The target is a bacterial DUF4867 domain-containing protein.

Target sequence: MKSVFDKEFAVYGKVIEGYDFAPLLRLVRETSEKPADHTIYVPSDPTIEALPVSQQVAERVFGGMPVQVGYCNGHNQQLNCLEYHRNSELNIPDDDMVFLVASLQKVQDGRLDTSEVEAFSAPAGTAVLLYETTLHYAPVTMPGKEGFRVAVVLPRGTNTDMPAIQPETLEDRFLRARNKWLIAHPDSNEAKDGAFVGLSGENITIK

Starting minibinder sequence: MKVRLKIIFEGDFAFNRKGVKVYEEILEFFEKNPGDPKALREFAEKLAKELGLDIDLEDFVKALDDDGNIEFVVRIRRKS

Predicted structure:
């Protein structure tokens, strides 16, 4: 399996260095659950957001944008969906994990075959910045591991209610929440809940 | 003493449009009514009933940290 350190990852994002994330990861580890058979998502954890490194990320990585710092924790082996935001997203795992990613540029008329999806491993403690054009979804459990805790940094307000719009463009149909566009695999629960069905091929499973 | 709110989305429901709507409504209510756990519980219970969701409001007052902060935790999940 390729890693986020390989040159093939450069189109999707980059590793961020020069920050001391240890206090942030310790706080996530000590104060959050890690379910054995599903995921949880906390968009904004005020205690984590109060850490000095969280302010440094807002100022230096996000250029002074107001941010939220939360986490996605648990266990997941499947792709299910791909999403994107109008900004880069920072992920800081406390466990070894797998990113399933694809390029937005390869989506044609809202459709993408899952053969375009690539897997990249990230070791615990490796801060990864995913670019705006990098389709991604929930973290994937590293084979041989019991699950993950992953800190997530996004612009503040991401995943709140979507704006009250009538869809006019195809892309408007992918909008599922504020600052979240998503295309679903037909076998996903998200598809059953009305998400735009744009993925074809296998619902990729990493064992 | 600071009063803080943490929302936990559980499972695939986290990305459901009803769950996102609940998230927004609870955030807005909390901003207008900070530090009133009874009011927040009542609001969340009414909203969950209206939308057919299970919103688990952990009894809210976590042990104070050294700074005396109080944390309200709201877990949003699919109704069983």
């Amino acid at each position: 399996m390729k890693s986020v350190f390989d040159k093939e990852f450069a189109v999707y994002g980059k590793v961020i260095e020069g920050y001391d994330f240890a206090p942030l990861l310790r706080l996530v580890r000590e104060t959050s659950e890690k379910p054995a058979d599903h995921t949880i998502y906390v968009p904004s954890d005020p205690t984590i957001e109060a850490l000095p490194v969280s302010q440094q990320v807002a100022e230096r990585v996000f250029g002074g944008m107001p941010v939220q710092v939360g986490y996605c924790n648990g266990h997941n082996q499947q792709l299910n969906c791909l999403e994107y935001h109008r900004n880069s997203e920072l992920n800081i795992p406390d466990d070894d994990m797998v990113f399933l990613v694809a390029s937005l540029q390869k989506v044609q008329d809202g459709r993408l075959d899952t053969s375009e999806v690539e897997a990249f491993s990230a070791p615990a403690g490796t801060a990864v910045l995913l670019y705006e054009t990098t389709l991604h979804y929930a973290p994937v459990t590293m084979p041989g591991k019991e699950g993950f805790r992953v800190a997530v940094v996004l612009p503040r307000g991401t995943n709140t209610d979507m704006p009250a719009i009538q869809p006019e463009t195809l892309e408007d149909r992918f909008l599922r929440a504020r600052n979240k566009w998503l295309i679903a695999h037909p076998d996903s629960n998200e598809a059953k809940d009305g998400a735009f069905v744009g993925l074809s091929g296998e619902n990729i499973t990493i064992k | 003493m600071k009063v803080r709110l943490k929302i936990i989305f559980e499972g695939d429901f986290a990305f459901n449009r009803k769950g996102v709507k609940v998230y927004e409504e609870i955030l807005e209510f909390f901003e207008k009514n900070p530090g009133d756990p009874k009011a927040l519980r009542e609001f969340a219970e009414k909203l969950a009933k209206e939308l057919g969701l299970d919103i688990d409001l952990e009894d809210f007052v976590k042990a104070l940290d050294d700074d005396g902060n109080i944390e309200f935790v709201v877990r949003i999940r699919r109704k069983s």

However plausible, the structures and binding effects described here are predictions, and none has been measured.

The first variant, K21M with Y23K, is predicted to bind more weakly than the starting design, which remains the parent sequence. In the binder's first helix, Y23 rests against target P43, N159 and T160, which lysine only grazes. Position 21 hardly reaches the target either way, so loss of the aromatic packing is the likelier cause.

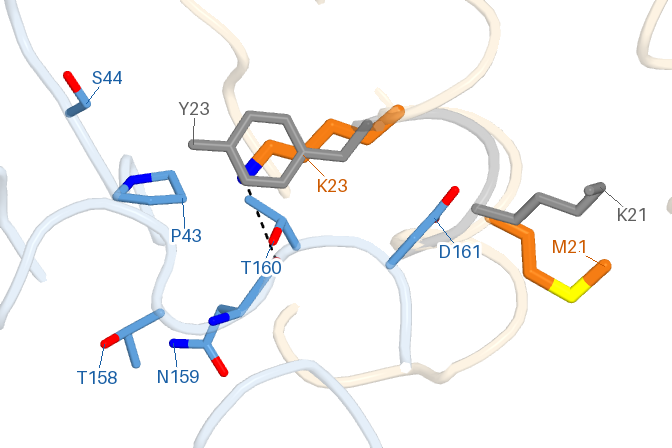
Y23K and K21M near target P43, N159, T160 and D161, with old side chains gray, new ones orange and target residues blue. Only one of the repeated predictions is pictured each time, with dashes for its possible hydrogen bonds; the text follows the consensus of the predictions, so the two can differ.

Combining K6N with F9M is predicted to diminish binding sharply. In the binder's first strand, K6 lies against target V42 and forms a salt bridge with D45, while F9 contacts target Y41 and P43. The variant has no reliably modelled complex, though losing the charge pair is a plausible cost.

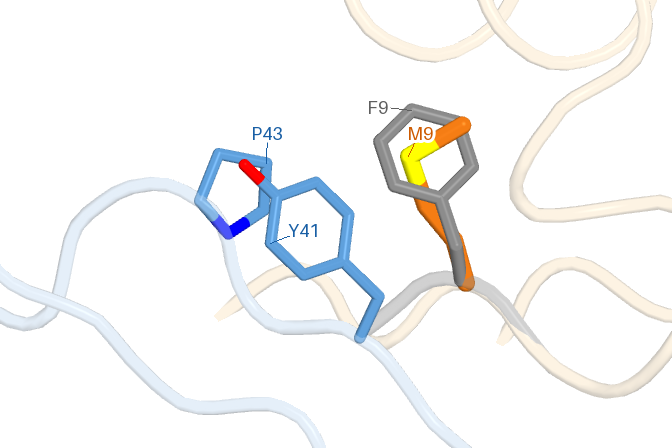
F9M beside target Y41 and P43.

The pair Y23R and R78L is predicted to be strongly deleterious. It removes both the tyrosine ring from target P43 and the arginine that pairs with target D193. The binder cannot be placed with confidence, so the new contacts, and each replacement's share of the loss, are unknown.

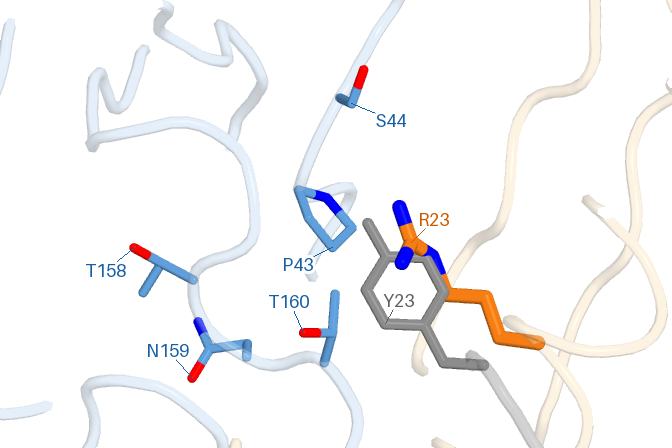
Y23R near target P43, N159 and T160.

With R4W and V20T, predicted binding is essentially unchanged, and the parent sequence stays. Tryptophan keeps the contact with target P46 but gives up a hydrogen bond to T47. Threonine stays against target A177 and trades T160 and D161 for N159. Both positions appear to have some latitude.

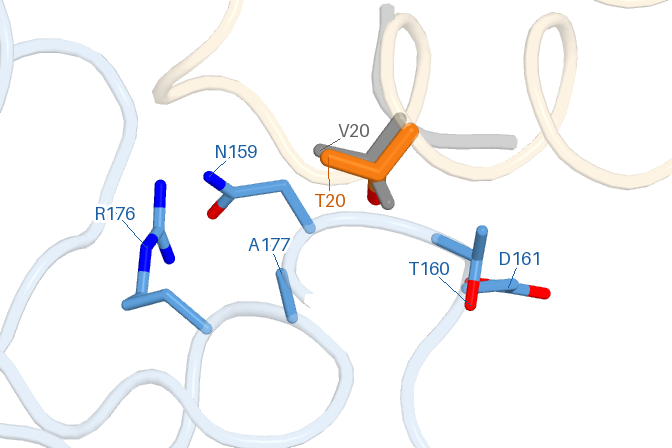
V20T among target N159, T160, D161 and A177.

A variant carrying K6T and F9I is predicted to bind much more weakly, and it yields no dependable complex. Threonine cannot reproduce the salt bridge to target D45, but positions 6 and 9 again change together, leaving their effects entangled.

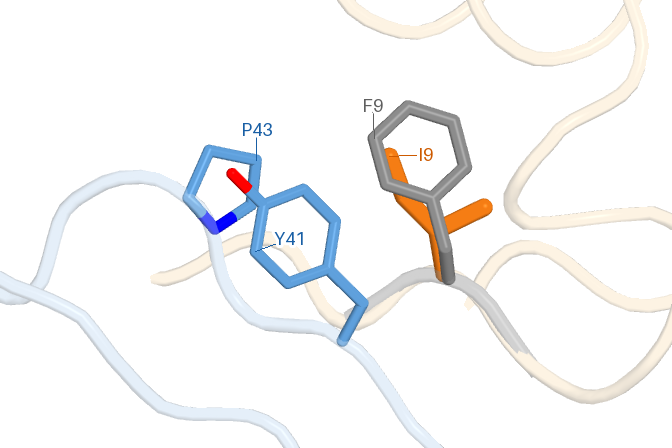
F9I beside target Y41 and P43.

Together, F9Y and E10S are predicted to diminish binding. Tyrosine preserves the packing against target Y41 and P43 and the backbone hydrogen bond to Y41. Serine only skims target H38 and I40, both of which E10 contacts, so it may be too small here. Binder Y23 and E24 also lose contacts with target N159 and T160, respectively.

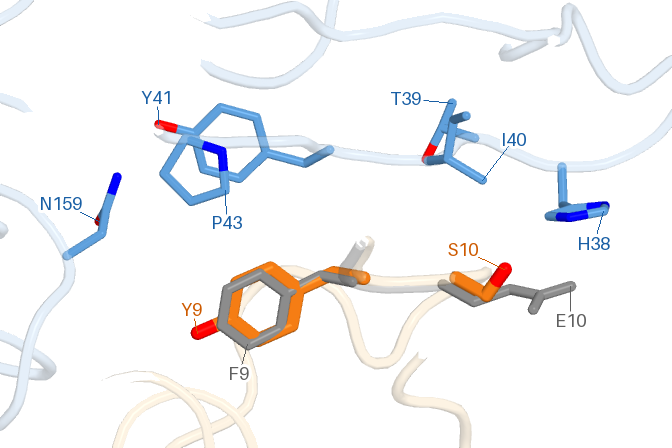
F9Y and E10S along target H38, I40, Y41 and P43.

The replacements F9L and E24T are predicted to boost binding, and both enter the parent sequence. Leucine keeps the contacts with target Y41 and P43, so an aromatic ring seems unnecessary. Threonine exchanges a hydrogen bond to target T160 for one to the D161 backbone and removes a negative charge near that aspartate, which may explain the gain. Elsewhere, binder F15 shifts from target K180 toward T39 and A138, and binder D12 releases target N189.

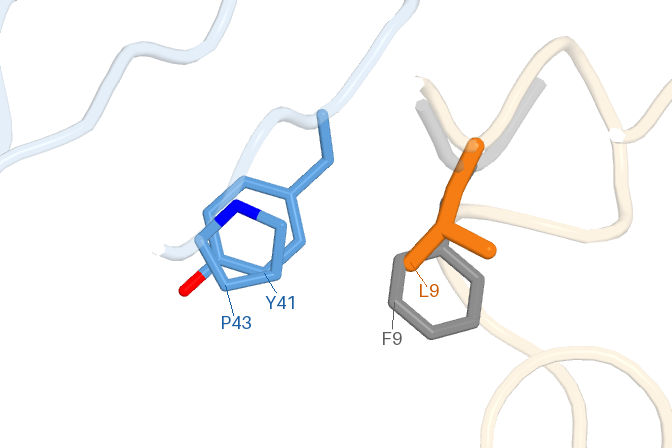
F9L beside target Y41 and P43.

Adding E10V and R78L is predicted to be beneficial, and this variant becomes the parent sequence. Valine drops the hydrogen bond to target H38 but offers a nonpolar partner to I40 and removes a like charge near E33. Binder K6 gains hydrogen bonds to target Y71 and the T31 backbone, and binder D12 regains target N189, although binder F15 leaves target T39, Y137 and A138. Position 78 has no stable contact before or after, making E10V the more likely contributor.

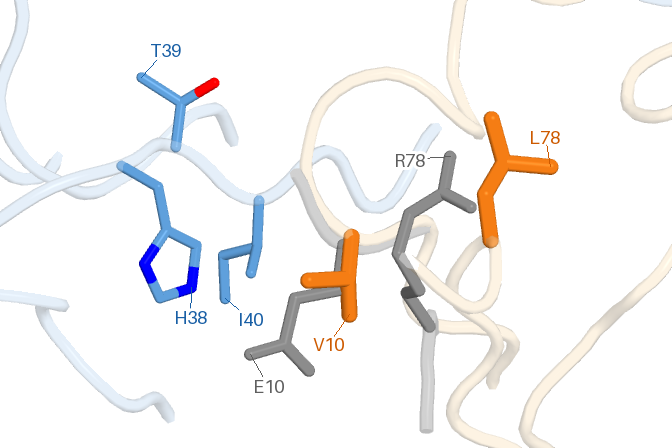
E10V and R78L, with target H38, T39 and I40.

Introducing L9E and D12E is predicted to weaken binding greatly, with no trustworthy placement of the binder. A carboxylate probably suits the target's Y41 and P43 rings poorly compared with leucine. Lengthening binder D12 could also disturb its hydrogen bond to target N189.

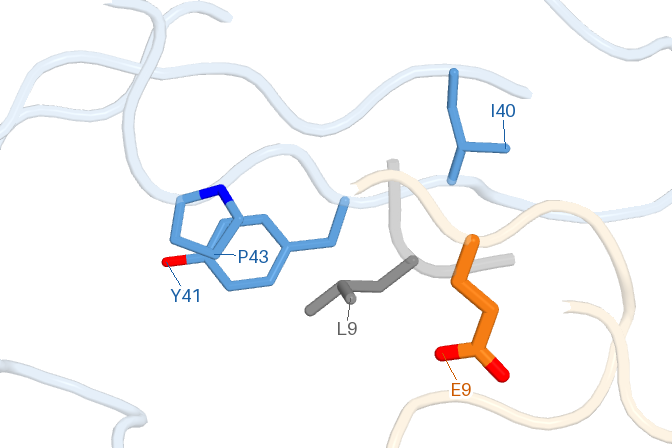
L9E laid onto the parent's pose, near target I40, Y41 and P43.

The K21F and R77I variant is predicted to bind far more weakly. In the current parent sequence, K21 forms a salt bridge with target D161, which phenylalanine scarcely reaches, and R77 brushes target H38, a contact isoleucine lacks. Binder R4 and K6 also lose hydrogen bonds to target T47, T31 and Y71. None of these changes clearly accounts for so large a drop.

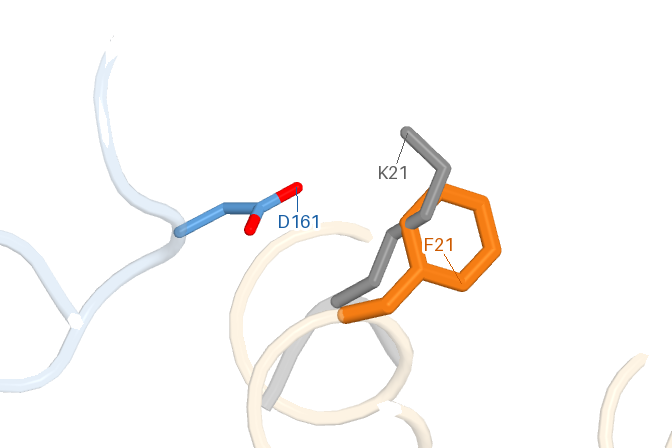
K21F near target D161.

Pairing I8L with V10K is predicted to be highly deleterious, and no convincing complex emerges. Binder I8 and V10 cover target I40, with I8 also reaching V42. Both replacements remove beta-branched residues that favor a strand, and lysine brings a charge to a nonpolar patch. Either effect could matter.

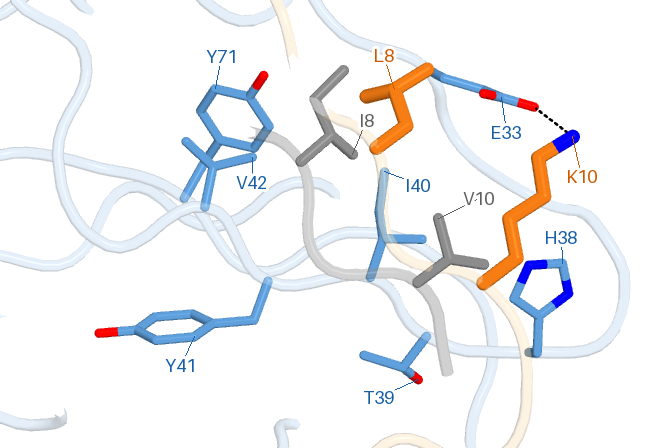
I8L and V10K near target E33, H38, I40 and V42.

The combination of L5I and L9M is predicted to be neutral and is not carried forward. Position 5 stays at the fringe of target S44 and P46, while methionine reproduces leucine's contacts with target Y41 and P43. This tolerance points toward K6N as the problem in the earlier K6N and F9M variant, though the backgrounds differ. Binder K6 loses its hydrogen bonds to target T31 and Y71 here at little apparent cost.

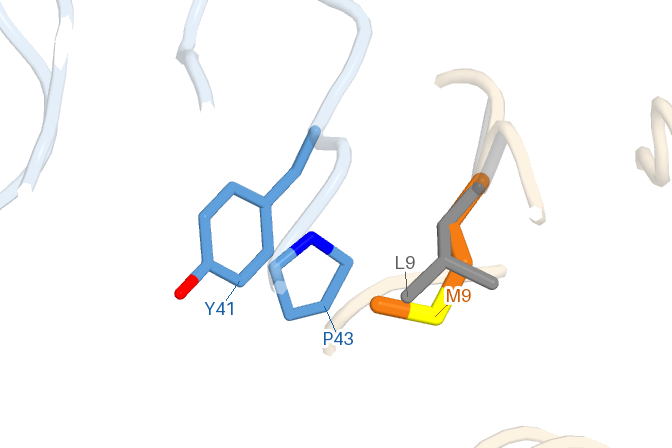
L9M beside target Y41 and P43.

For G11H with T24N, the prediction is much weaker binding. Histidine keeps the backbone pairing with target T39, adds hydrogen bonds to T39 and E190, and leans on Y137. However, binder L9 and V10 lose their packing against target Y41 and I40, suggesting that the added bulk displaces the strand. Asparagine also lacks threonine's hydrogen bond to the target D161 backbone.

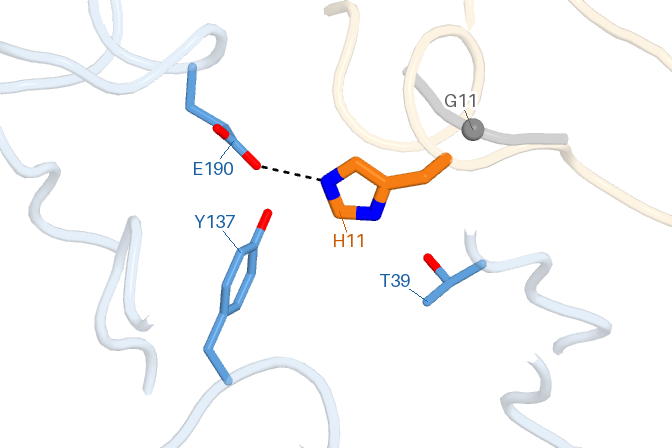
G11H among target T39, Y137 and E190.

Making F15I and L27Y is predicted to diminish binding substantially. In the binder's loop, F15 now lies across target N189, E190 and D193, and isoleucine reaches only the first two. Position 27 barely meets the target as either residue, so tyrosine might act through the binder's own packing. Binder R4 and K6 lose hydrogen bonds as well.

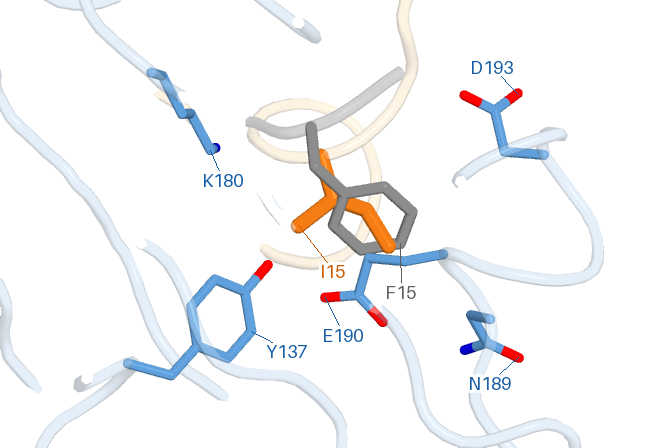
F15I near target N189, E190 and D193.

A variant with I7V and K21V is predicted to bind about as tightly as the parent sequence, which is retained. Position 7 remains marginal to target Y41, V42 and P43. Valine at 21 forfeits the salt bridge to target D161, so that bridge looks dispensable and is unlikely to explain the K21F and R77I result by itself.

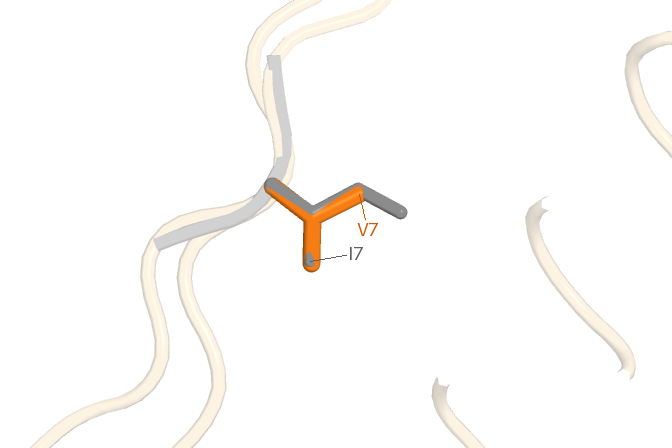
I7V, with no target residue close enough to be drawn.

The replacements R17F and E71R are predicted to be severely deleterious, even though they remove like charges near target R176 and D45. Phenylalanine keeps the backbone hydrogen bond to target D193 but loses the packing against R176, and the new arginine merely grazes target T47. Binder F15 also comes away from target N189 and D193, so a loosened loop may outweigh any electrostatic relief.

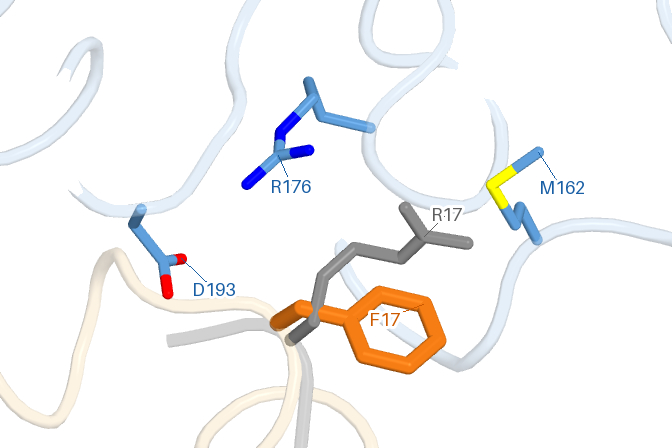
R17F near target M162, R176 and D193.

The best design carries F9L, E10V, E24T and R78L. It is predicted to bind far more tightly than the starting design, through a confidently modelled interface.

Final sequence: MKVRLKIILVGDFAFNRKGVKVYTEILEFFEKNPGDPKALREFAEKLAKELGLDIDLEDFVKALDDDGNIEFVVRIRLKS

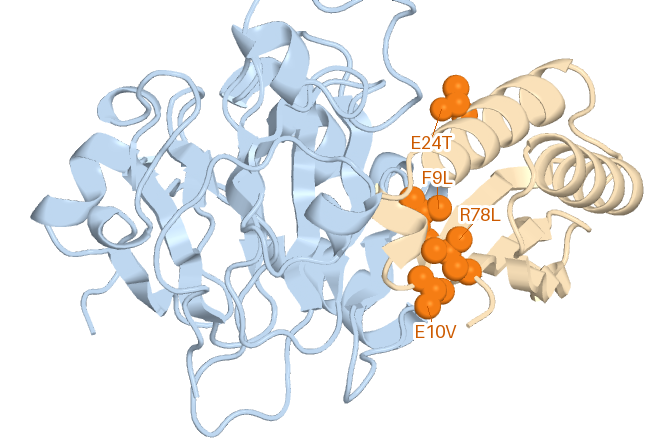
The final complex, with the target pale blue, the binder pale orange and side chains that differ from the start as orange spheres.

The predictions favor a binder whose backbone pairs with target Y41 and T39 through positions 9 and 11. Along that stretch they favor lysine at 6 for target D45, beta-branched nonpolar residues at 8 and 10 over target I40 and V42, leucine or methionine at 9 against target Y41 and P43, and glycine at 11. In the following loop, binder D12, F15 and N16 engage target N189, E190 and D193. The helix does best with arginine at 17 against target R176, tyrosine at 23 on target P43, and threonine at 24 bonding to the target D161 backbone.

Binder positions 4, 5, 7, 20 and 21 tolerate some replacements. The predictions argue against shortening K6, placing charge at 9, 10 or 23, adding bulk at 11, or disturbing the packing of F15 and R17. Because every variant changes two residues, these single-position preferences remain inferences.